The starting design was an antibody Fv modelled against prefoldin subunit 5 (PFD5) of Arabidopsis thaliana. It lay across the target's helices, with the heavy chain making most of the contact. Every structure and binding outcome described here was a computational prediction, and none came from an experiment.

Target sequence: MASSSSRGEMEKMGIDQLKALKEQADLEVNLLQDSLNNIRTATVRLDAAAAALNDLSLRPQGKKMLVPLTASLYVPGTLDEADKVLVDIGTGYFIEKTMDDGKDYCQRKINLLKSNFDQLFEVAAKKKSVADEAGMVLQAKVKQLTAATTS

Starting design: VH: EVQLVESGGGLVRPGRSLRLSCTVSGFTFGDYAMSWVRQAPGKGLEWISFIRSKAYGGTTEYAASVKGRFTISRDDSKNIAYLQMNSLKTEDTAVYYCARDEDYGIYWEGYFDLWGQGTTVTVSS VL: DIQMTQSPSSLSASVGDRVTITCRTSQGISSDLAWYQQKPGKAPKLLIFDASSLESGVPSRFSGSGSGTVFTLTISSLQPEDFAAYYCQQFNSYPLTFGQGTRLEIK

Folding the sequences together gives this model.
């Protein structure tokens, strides 16, 4: 909604309207920042999964190893087939993929998350700009009102 | 239990407006992105609109065939997604489905794991 | 826009047959492809996502393969309930697009 006319619309608004606008925009920015952090965390998990798949592809079939189930949980096991893995799809489901398919899956999800992060970051930046501008207009109106009442 | 139910379809003249509703039950609607997909009689499927969850910006996408005429929206407190269809044309005649994006909060995948049964819109003079 | 072309547009087969449906894309979509089944008068049902991953509750006789621009849906042993229309769909970029559909009929 940011445009060259949005400052003019804010200057027409009353103090109560501006407070509500700023408060809502600040709340939305905070929620969007939480979502950005969630995306960053998911990207770290996928990077770790991709690294694990690369390590598995360097090992002989049948060699005993710790098999990751989550970022913090491993079980002893053997590599049943050198080119197949179970992939966590983020819901507690695991699906069987070849190692190449598993690497491709991780990279596609990383690319999606990076694109989603960039898109969401722009939305948050625009909302932050609205909040900042509303705050400046509000401060100016309060200052004018206070000056009028004290003089 | 877990379901999407479309409503608001009917017969309208060209140039008029119609609002479709998609009522959601059995899952946390606010966490999901939602789409509208339509199917003209005897034809294939056409994706027409998408809305992300509010936590992820509430941003929208539209197919070129409906952009500027249709508006997707959501009311998470009522568990309803809407499709406002303005300036309807005879080629908008179709069964309209709402569909849930296969999404885990932060993924906007674009494929649909849950569909409603559809509501029929007929645009004719 | 990414164009999706299915072949064949229709086919007849008998129970027990192996059936293959092909989806070709106008540009590379990596593995961002889904397959849907639609029975007459019903909504589509998701079968396959990410080109080859089977949706929960879908019989194992269904499988998907391919990447890039050519994808296949295979039914290894056709059952009476499999006679339906089948659609591929890409989710690599907006607008999301579907293939024109393949109608599978009983011989």
């Amino acid at each position: 909604m940011a445009s060259s006319s949005s400052r003019g619309e804010m200057e027409k608004m009353g103090i109560d309207q501006l407070k509500a606008l700023k408060e809502q925009a600040d709340l939305e920015v905070n929620l969007l920042q939480d979502s950005l952090n969630n995306i960053r965390t998911a990207t770290v998990r996928l990077d770790a999964a991709a690294a694990a798949l690369n390590d598995l592809s360097l090992r002989p079939q049948g060699k005993k190893m710790l098999v990751p189930l989550t970022a913090s949980l491993y079980v002893p096991g053997t590599l049943d087939e050198a080119d197949k893995v179970l992939v966590d799809i983020g819901t507690g489901y695991f699906i069987e993929k070849t190692m190449d398919d598993g690497k491709d899956y991780c990279q596609r999800k990383i690319n999606l998350l990076k694109s989603n992060f960039d898109q969401l970051f722009e939305v948050a930046a625009k909302k932050k700009s609205v909040a900042d501008e509303a705050g400046m207009v509000l401060q100016a109106k309060v200052k004018q009102l206070t000056a009028a009442t004290t003089s | 239990e877990v379901q999407l139910v479309e409503s608001g379809g009917g017969l309208v003249r060209p140039g008029r407006s119609l609002r479709l509703s998609c009522t959601v039950s059995g899952f946390t609607f606010g966490d999901y992105a939602m789409s509208w997909v339509r199917q003209a009689p005897g034809k294939g499927l056409e994706w027409i609109s998408f809305i992300r969850s509010k936590a992820y910006g509430g941003t929208t996408e539209y197919a070129a065939s409906v952009k500027g005429r249709f508006t997707i929206s959501r009311d998470d407190s009522k568990n309803i997604a809407y499709l406002q269809m303005n300036s309807l044309k005879t080629e908008d005649t179709a069964v309209y489905y709402c569909a849930r994006d296969e999404d885990y909060g932060i993924y906007w995948e674009g494929y649909f794991d849950l569909w409603g049964q559809g509501t029929t819109v007929t645009v004719s003079s | 826009d990414i164009q999706m072309t299915q072949s064949p547009s229709s086919l007849s087969a008998s129970v027990g047959d192996r059936v293959t449906i092909t989806c070709r894309t106008s540009q590379g979509i990596s593995s961002d492809l889904a397959w849907y089944q639609q029975k007459p008068g019903k909504a589509p049902k998701l079968l396959i996502f990410d080109a080859s991953s089977l949706e929960s509750g879908v019989p194992s006789r269904f499988s998907g393969s391919g990447s890039g621009t050519v994808f296949t849906l295979t039914i290894s042993s056709l059952q009476p309930e499999d006679f339906a229309a089948y659609y591929c769909q890409q989710f690599n970029s907006y607008p999301l697009t579907f293939g024109q559909g393949t109608r599978l009929e009983i011989k």

Residues are numbered sequentially along each chain, not by an antibody convention. In heavy-chain CDR-H2, Arg52 hydrogen-bonded to target Gln119, the Ala55 backbone bonded to target Ser35, and Tyr56 rested against target Ser35, Ile39 and Leu120. In CDR-H3, Ile106, Tyr107 and Trp108 covered a helical patch around target Leu113, while Tyr104 reached a target loop at Gly90 and Thr91. Salt bridges joined heavy-chain Glu109 to target Lys109 and light-chain Asp32 to target Arg108.

The first mutant, heavy-chain Gly30→Ser + heavy-chain Asp31→Tyr + light-chain Asp32→Ala, was predicted to bind about as well as the start, which remained the running best. Neither CDR-H1 position had a steady target contact before or after. In CDR-L1, alanine gave up the salt bridge but still lay against target Arg108. Exposed salt bridges often yield little net gain, because both charges must shed water to pair, and this one may have been dispensable.

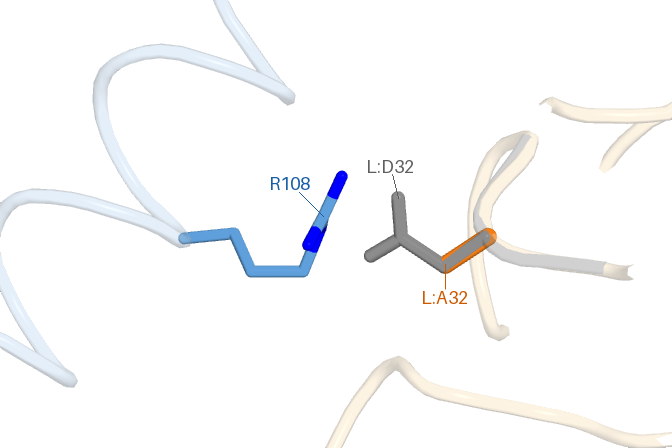
Light-chain Asp32→Ala beside target Arg108, with the old binder laid onto the new pose, the old side chain gray, the new one orange and the target blue. Throughout, dashed lines are the polar contacts of just the one model drawn; the text follows the consensus of the predictions, so the two can differ.

Heavy-chain Arg52→Val + light-chain Ser30→Trp was expected to be a weaker binder, with some doubt, and was dropped. Valine could not supply arginine's hydrogen bond to target Gln119, and tryptophan added bulk where the CDR-L1 serine had grazed target Asp104 and Arg108. Either might have hurt, but the mutant could not be placed reliably, so its contacts offered no explanation.

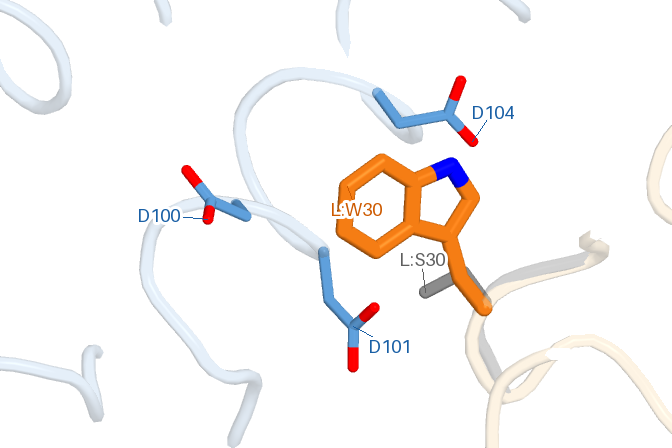
Light-chain Ser30→Trp with target Asp100, Asp101 and Asp104, the old binder overlaid on the new pose.

Heavy-chain Ile106→Leu + light-chain Asp32→Ala was predicted to bind more tightly and became the running best. Leucine branches farther from the backbone than isoleucine, and it met target Asn38 instead of Ala42 and Leu113. The light-chain alanine again replaced the salt bridge to target Arg108 with simple packing. These contacts did not clearly explain the gain, and neither substitution was tested alone.

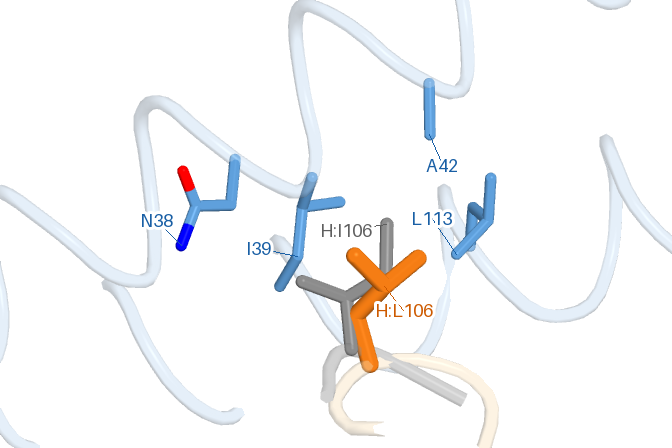
Heavy-chain Ile106→Leu among target Asn38, Ile39, Ala42 and Leu113.

Heavy-chain Asp103→Thr + Leu106→Ile left predicted binding about level and was not kept. Position 103, in CDR-H3, had no steady contact with either side chain. The pose shifted, leaving the restored isoleucine just brushing target Thr91. CDR-H2 gained contacts with target Asn38 and Asn116, while heavy-chain packing against target Ser35, Thr91 and Lys109 was lost, so the changes may have cancelled.

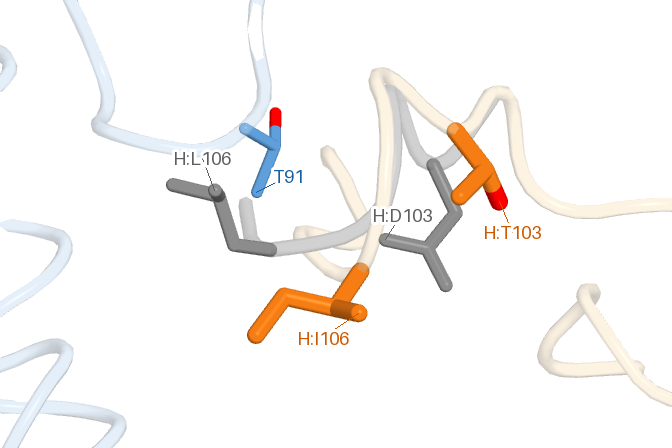
Heavy-chain Asp103→Thr + Leu106→Ile with target Thr91, the old binder overlaid on the new pose.

With heavy-chain Ala55→Leu + Leu106→Ile, the design was about as likely to bind, by the model, and the running best stood. Position 55 kept its hydrogen bond to target Ser35, as a bond made by the backbone can when the side chain changes. The isoleucine only skimmed target Asn38, Ala42, Leu113 and Asn116, and heavy-chain Tyr104 came away from target Thr91. Restoring isoleucine had twice carried no evident cost, suggesting little preference between the two isomers.

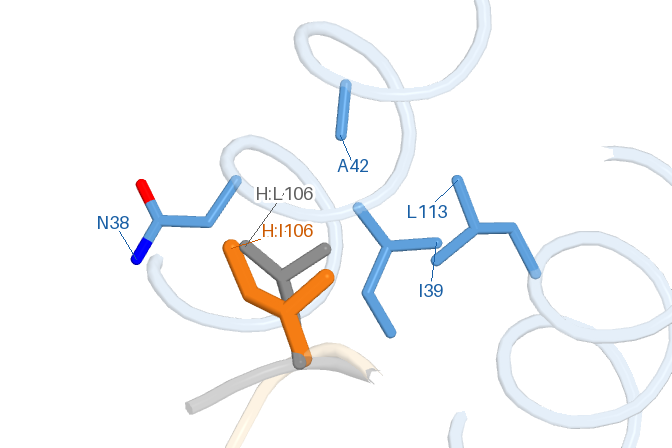
Heavy-chain Leu106→Ile with target Asn38, Ile39, Ala42 and Leu113.

Heavy-chain Thr59→Ile + Tyr104→Glu + Leu106→Ile was expected to be a stronger binder, and all three substitutions were carried forward. In CDR-H2, threonine had scarcely reached target Gln119 and Val123, whereas isoleucine settled against both. A larger, nonpolar side chain plausibly suited the valine and the carbon portion of the glutamine. Glu104 gave up tyrosine's contact with target Thr91. Ile106 now nestled among target Asn38, Ile39, Ala42 and Leu113, with a backbone hydrogen bond to target Asn116. This mutant alone could not show which change mattered.

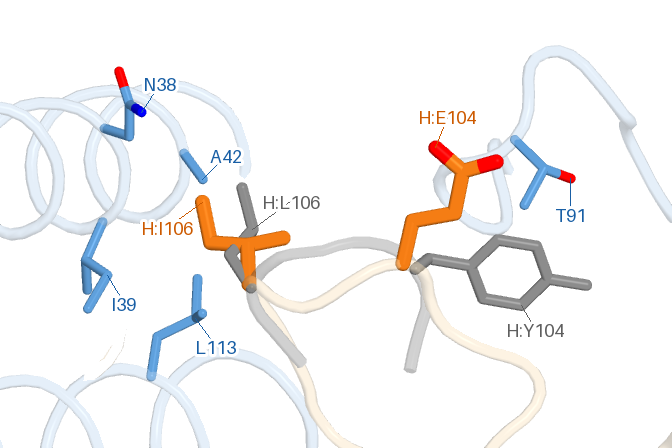
Heavy-chain Leu106→Ile + Tyr104→Glu with target Asn38, Ile39, Ala42, Thr91 and Leu113.

Heavy-chain Ile59→Thr + Glu61→Tyr + Glu104→Tyr was predicted to bind far more weakly and was discarded. Framework position 61, previously without a steady contact, gained a hydrogen bond to target Gln119, and Tyr104 lay against target Ile89 and Thr91. Thr59, however, retained only a faint touch on target Val123. The lost packing was a plausible cause, though the framework tyrosine may also have cost something despite its new bond.

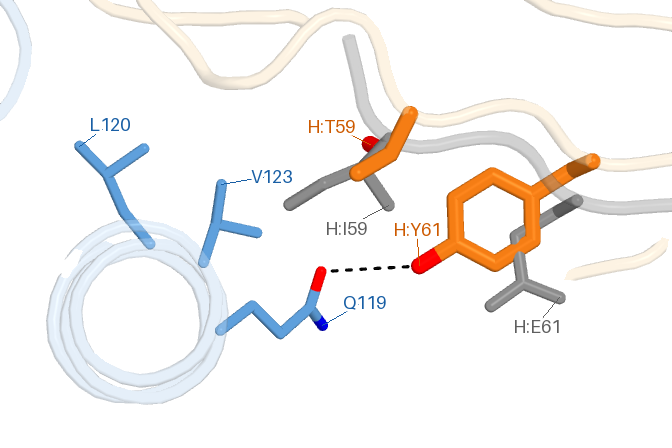
Heavy-chain Ile59→Thr + Glu61→Tyr near target Gln119, Leu120 and Val123.

Heavy-chain Glu104→Tyr alone made no appreciable difference to predicted binding, so glutamate stayed. Where glutamate had no steady partner, tyrosine covered target Gly90 and Thr91 and hydrogen-bonded to the Gly90 backbone. Heavy-chain Tyr56 also gained a bond to target Asn38. These contacts apparently added little, which pointed toward heavy-chain Ile59 as a likelier source of the earlier gain than Glu104.

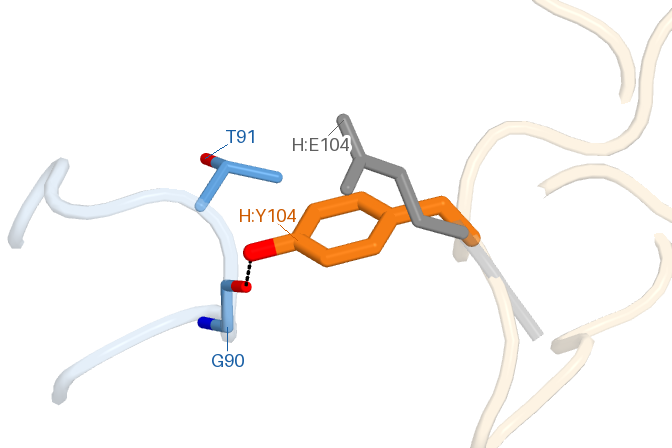
Heavy-chain Glu104→Tyr beside target Gly90 and Thr91.

Heavy-chain Ile59→Thr + Glu104→Tyr + Glu109→Asp was less likely to bind, by the model, and was set aside. The shorter aspartate preserved glutamate's salt bridges to target Arg108 and Lys109, and Tyr104 returned to the target loop. Thr59 again made only marginal contact with target Gln119 and Val123, and heavy-chain Tyr107 lost target Leu112. Both mutants that restored threonine had fared worse, supporting a role for Ile59, although a penalty from aspartate could not be excluded.

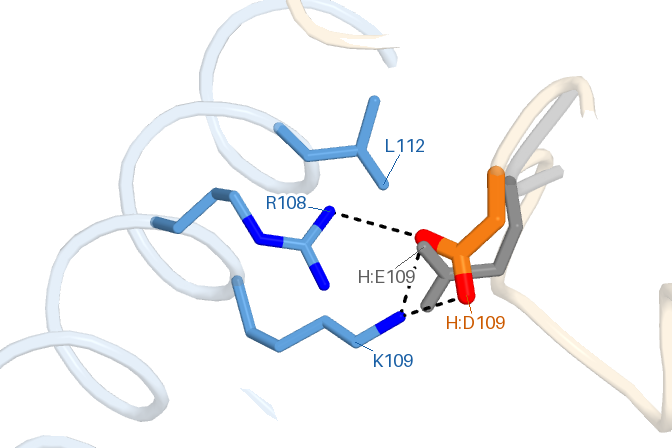
Heavy-chain Glu109→Asp with target Arg108, Lys109 and Leu112.

Heavy-chain Glu102→Arg + light-chain Asp50→Glu + light-chain Asn92→Leu was predicted to bind more tightly and became the running best. In CDR-H3, arginine merely grazed target Thr91 and Tyr93, much as glutamate had grazed Thr91. In CDR-L2, the longer Glu50 kept the salt bridge to target Arg108 and the contact with Tyr105, lost the bridge to Lys97, and reached Ile95. In CDR-L3, Leu92 leaned on target Arg108, where asparagine had made no steady contact. Heavy-chain Tyr56 gained a hydrogen bond to target Asn38 as heavy-chain Ile106 left that residue. Arginine offers a hydrocarbon stem as well as a charge, so closer light-chain packing may have helped, but the credit belonged to the set.

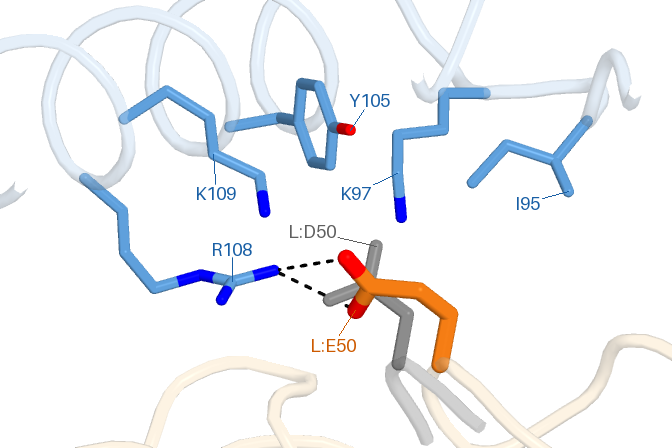
Light-chain Asp50→Glu among target Ile95, Lys97, Tyr105, Arg108 and Lys109.

Heavy-chain Tyr107→Met was expected to be a comparable binder, and tyrosine was retained. The ring had touched target Leu46, Lys109, Leu112 and Leu113, while methionine kept only Lys109 and Leu113. Backbone bonds from heavy-chain positions 106 and 107 to target Asn116 disappeared, as did bonds from heavy-chain Arg52 to target Gln119 and light-chain Ser30 to target Asp104. Light-chain Ser31 gained one to target Arg108. A flexible hydrophobic side chain over the middle of this patch seemed to suffice.

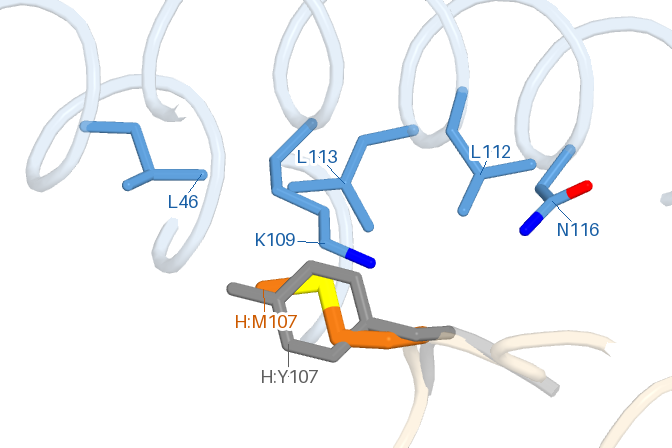
Heavy-chain Tyr107→Met with target Leu46, Lys109, Leu112, Leu113 and Asn116.

After heavy-chain Phe50→Tyr, predicted binding was essentially unchanged, and so was the running best. Neither ring at this CDR-H2 position steadily touched the target. Light-chain Glu50 lost target Ile95, and the hydrogen bonds from heavy-chain Arg52 and light-chain Ser30 vanished again, suggesting that neither bond was essential.

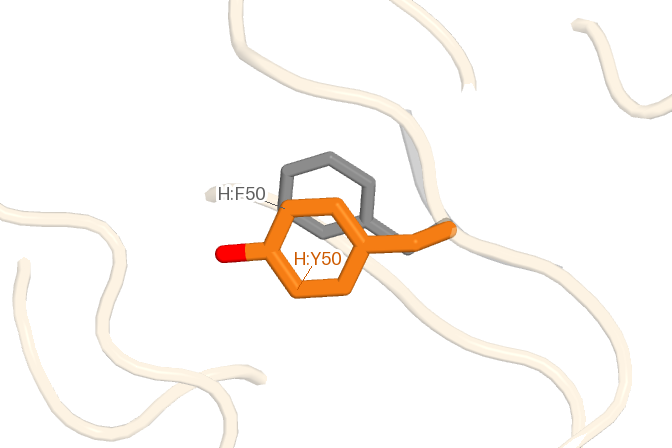
Heavy-chain Phe50→Tyr, with no target residue near enough to draw.

Heavy-chain Ala33→Thr + heavy-chain Gly105→Asp + light-chain Ser53→Ile was about as likely to bind, by the model, and was not adopted. The heavy-chain positions, in CDR-H1 and CDR-H3, had no steady contacts before or after. In CDR-L2, serine had only brushed target Ile95, whereas isoleucine fitted against Ile89, Tyr93 and Ile95. Heavy-chain Arg102 gained a bond to target Thr91, while heavy-chain Arg52 lost its bond to target Gln119 and light-chain Glu50 left target Ile95. The new hydrophobic contact was perhaps worth little, or offset by the other changes.

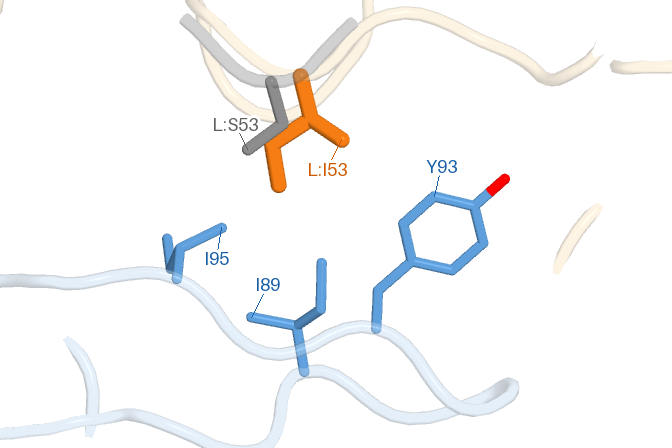
Light-chain Ser53→Ile beside target Ile89, Tyr93 and Ile95.

Heavy-chain Gly58→Tyr + light-chain Ser53→Ile + light-chain Leu96→Tyr was predicted to bind slightly more tightly and was kept. Ile53 again covered target Ile89, Tyr93 and Ile95. The tyrosines, in CDR-H2 and CDR-L3, made no steady contact, like the residues they replaced. Heavy-chain Lys54 and Ala55 gained target Leu31, and light-chain Ser30 bonded to target Arg108. Heavy-chain Arg52 and Tyr56 lost their bonds to target Gln119 and Asn38, and heavy-chain Tyr107 left target Leu112. Since Ile53 had brought no gain with different companions, indirect effects of the tyrosines may have contributed.

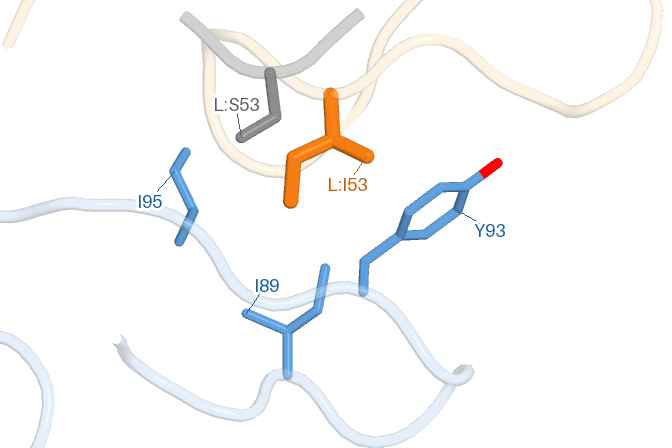
Light-chain Ser53→Ile with target Ile89, Tyr93 and Ile95.

That mutant was the best overall and was expected to be a far stronger binder than the start. It carried heavy-chain Gly58→Tyr + Thr59→Ile + Glu102→Arg + Tyr104→Glu and light-chain Asp32→Ala + Asp50→Glu + Ser53→Ile + Asn92→Leu + Leu96→Tyr, and its interface was modelled with confidence.

Final design: VH: EVQLVESGGGLVRPGRSLRLSCTVSGFTFGDYAMSWVRQAPGKGLEWISFIRSKAYGYITEYAASVKGRFTISRDDSKNIAYLQMNSLKTEDTAVYYCARDRDEGIYWEGYFDLWGQGTTVTVSS VL: DIQMTQSPSSLSASVGDRVTITCRTSQGISSALAWYQQKPGKAPKLLIFEASILESGVPSRFSGSGSGTVFTLTISSLQPEDFAAYYCQQFLSYPYTFGQGTRLEIK

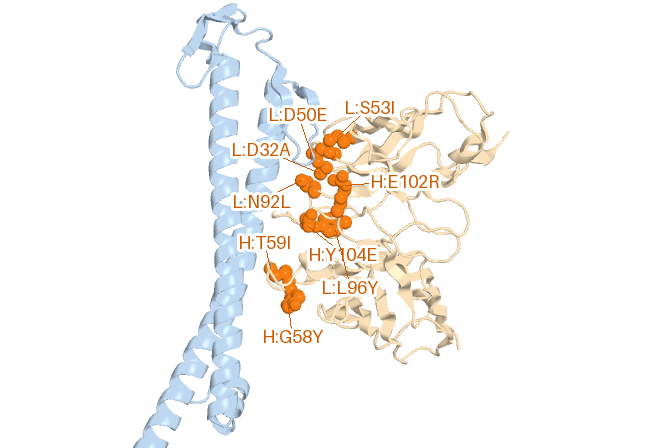
The whole final complex, with the target pale blue, the binder pale orange and side chains that differ from the start as orange spheres.

The predictions favored hydrophobic coverage of the target's helices. The best-supported choice, though never isolated, was heavy-chain Ile59 against target Gln119, Leu120 and Val123. Heavy-chain Tyr56 and Trp108, both left unvaried, carried the helical interface together with positions 106 and 107, which accepted isoleucine or leucine and tyrosine or methionine, respectively. Around target Arg108 and Lys109, the favored designs combined acids at heavy-chain 109 and light-chain 50 with nonpolar side chains at light-chain 32 and 92. Light-chain Ile53 matched the patch around target Tyr93, with less certain benefit. The predictions argued against threonine at heavy-chain 59 and, more tentatively, against pairing heavy-chain Val52 with light-chain Trp30. Heavy-chain Tyr61 and Asp109 appeared only in mutants predicted to be weaker and deserved caution, while extra loop contact from heavy-chain 104 brought no predicted gain.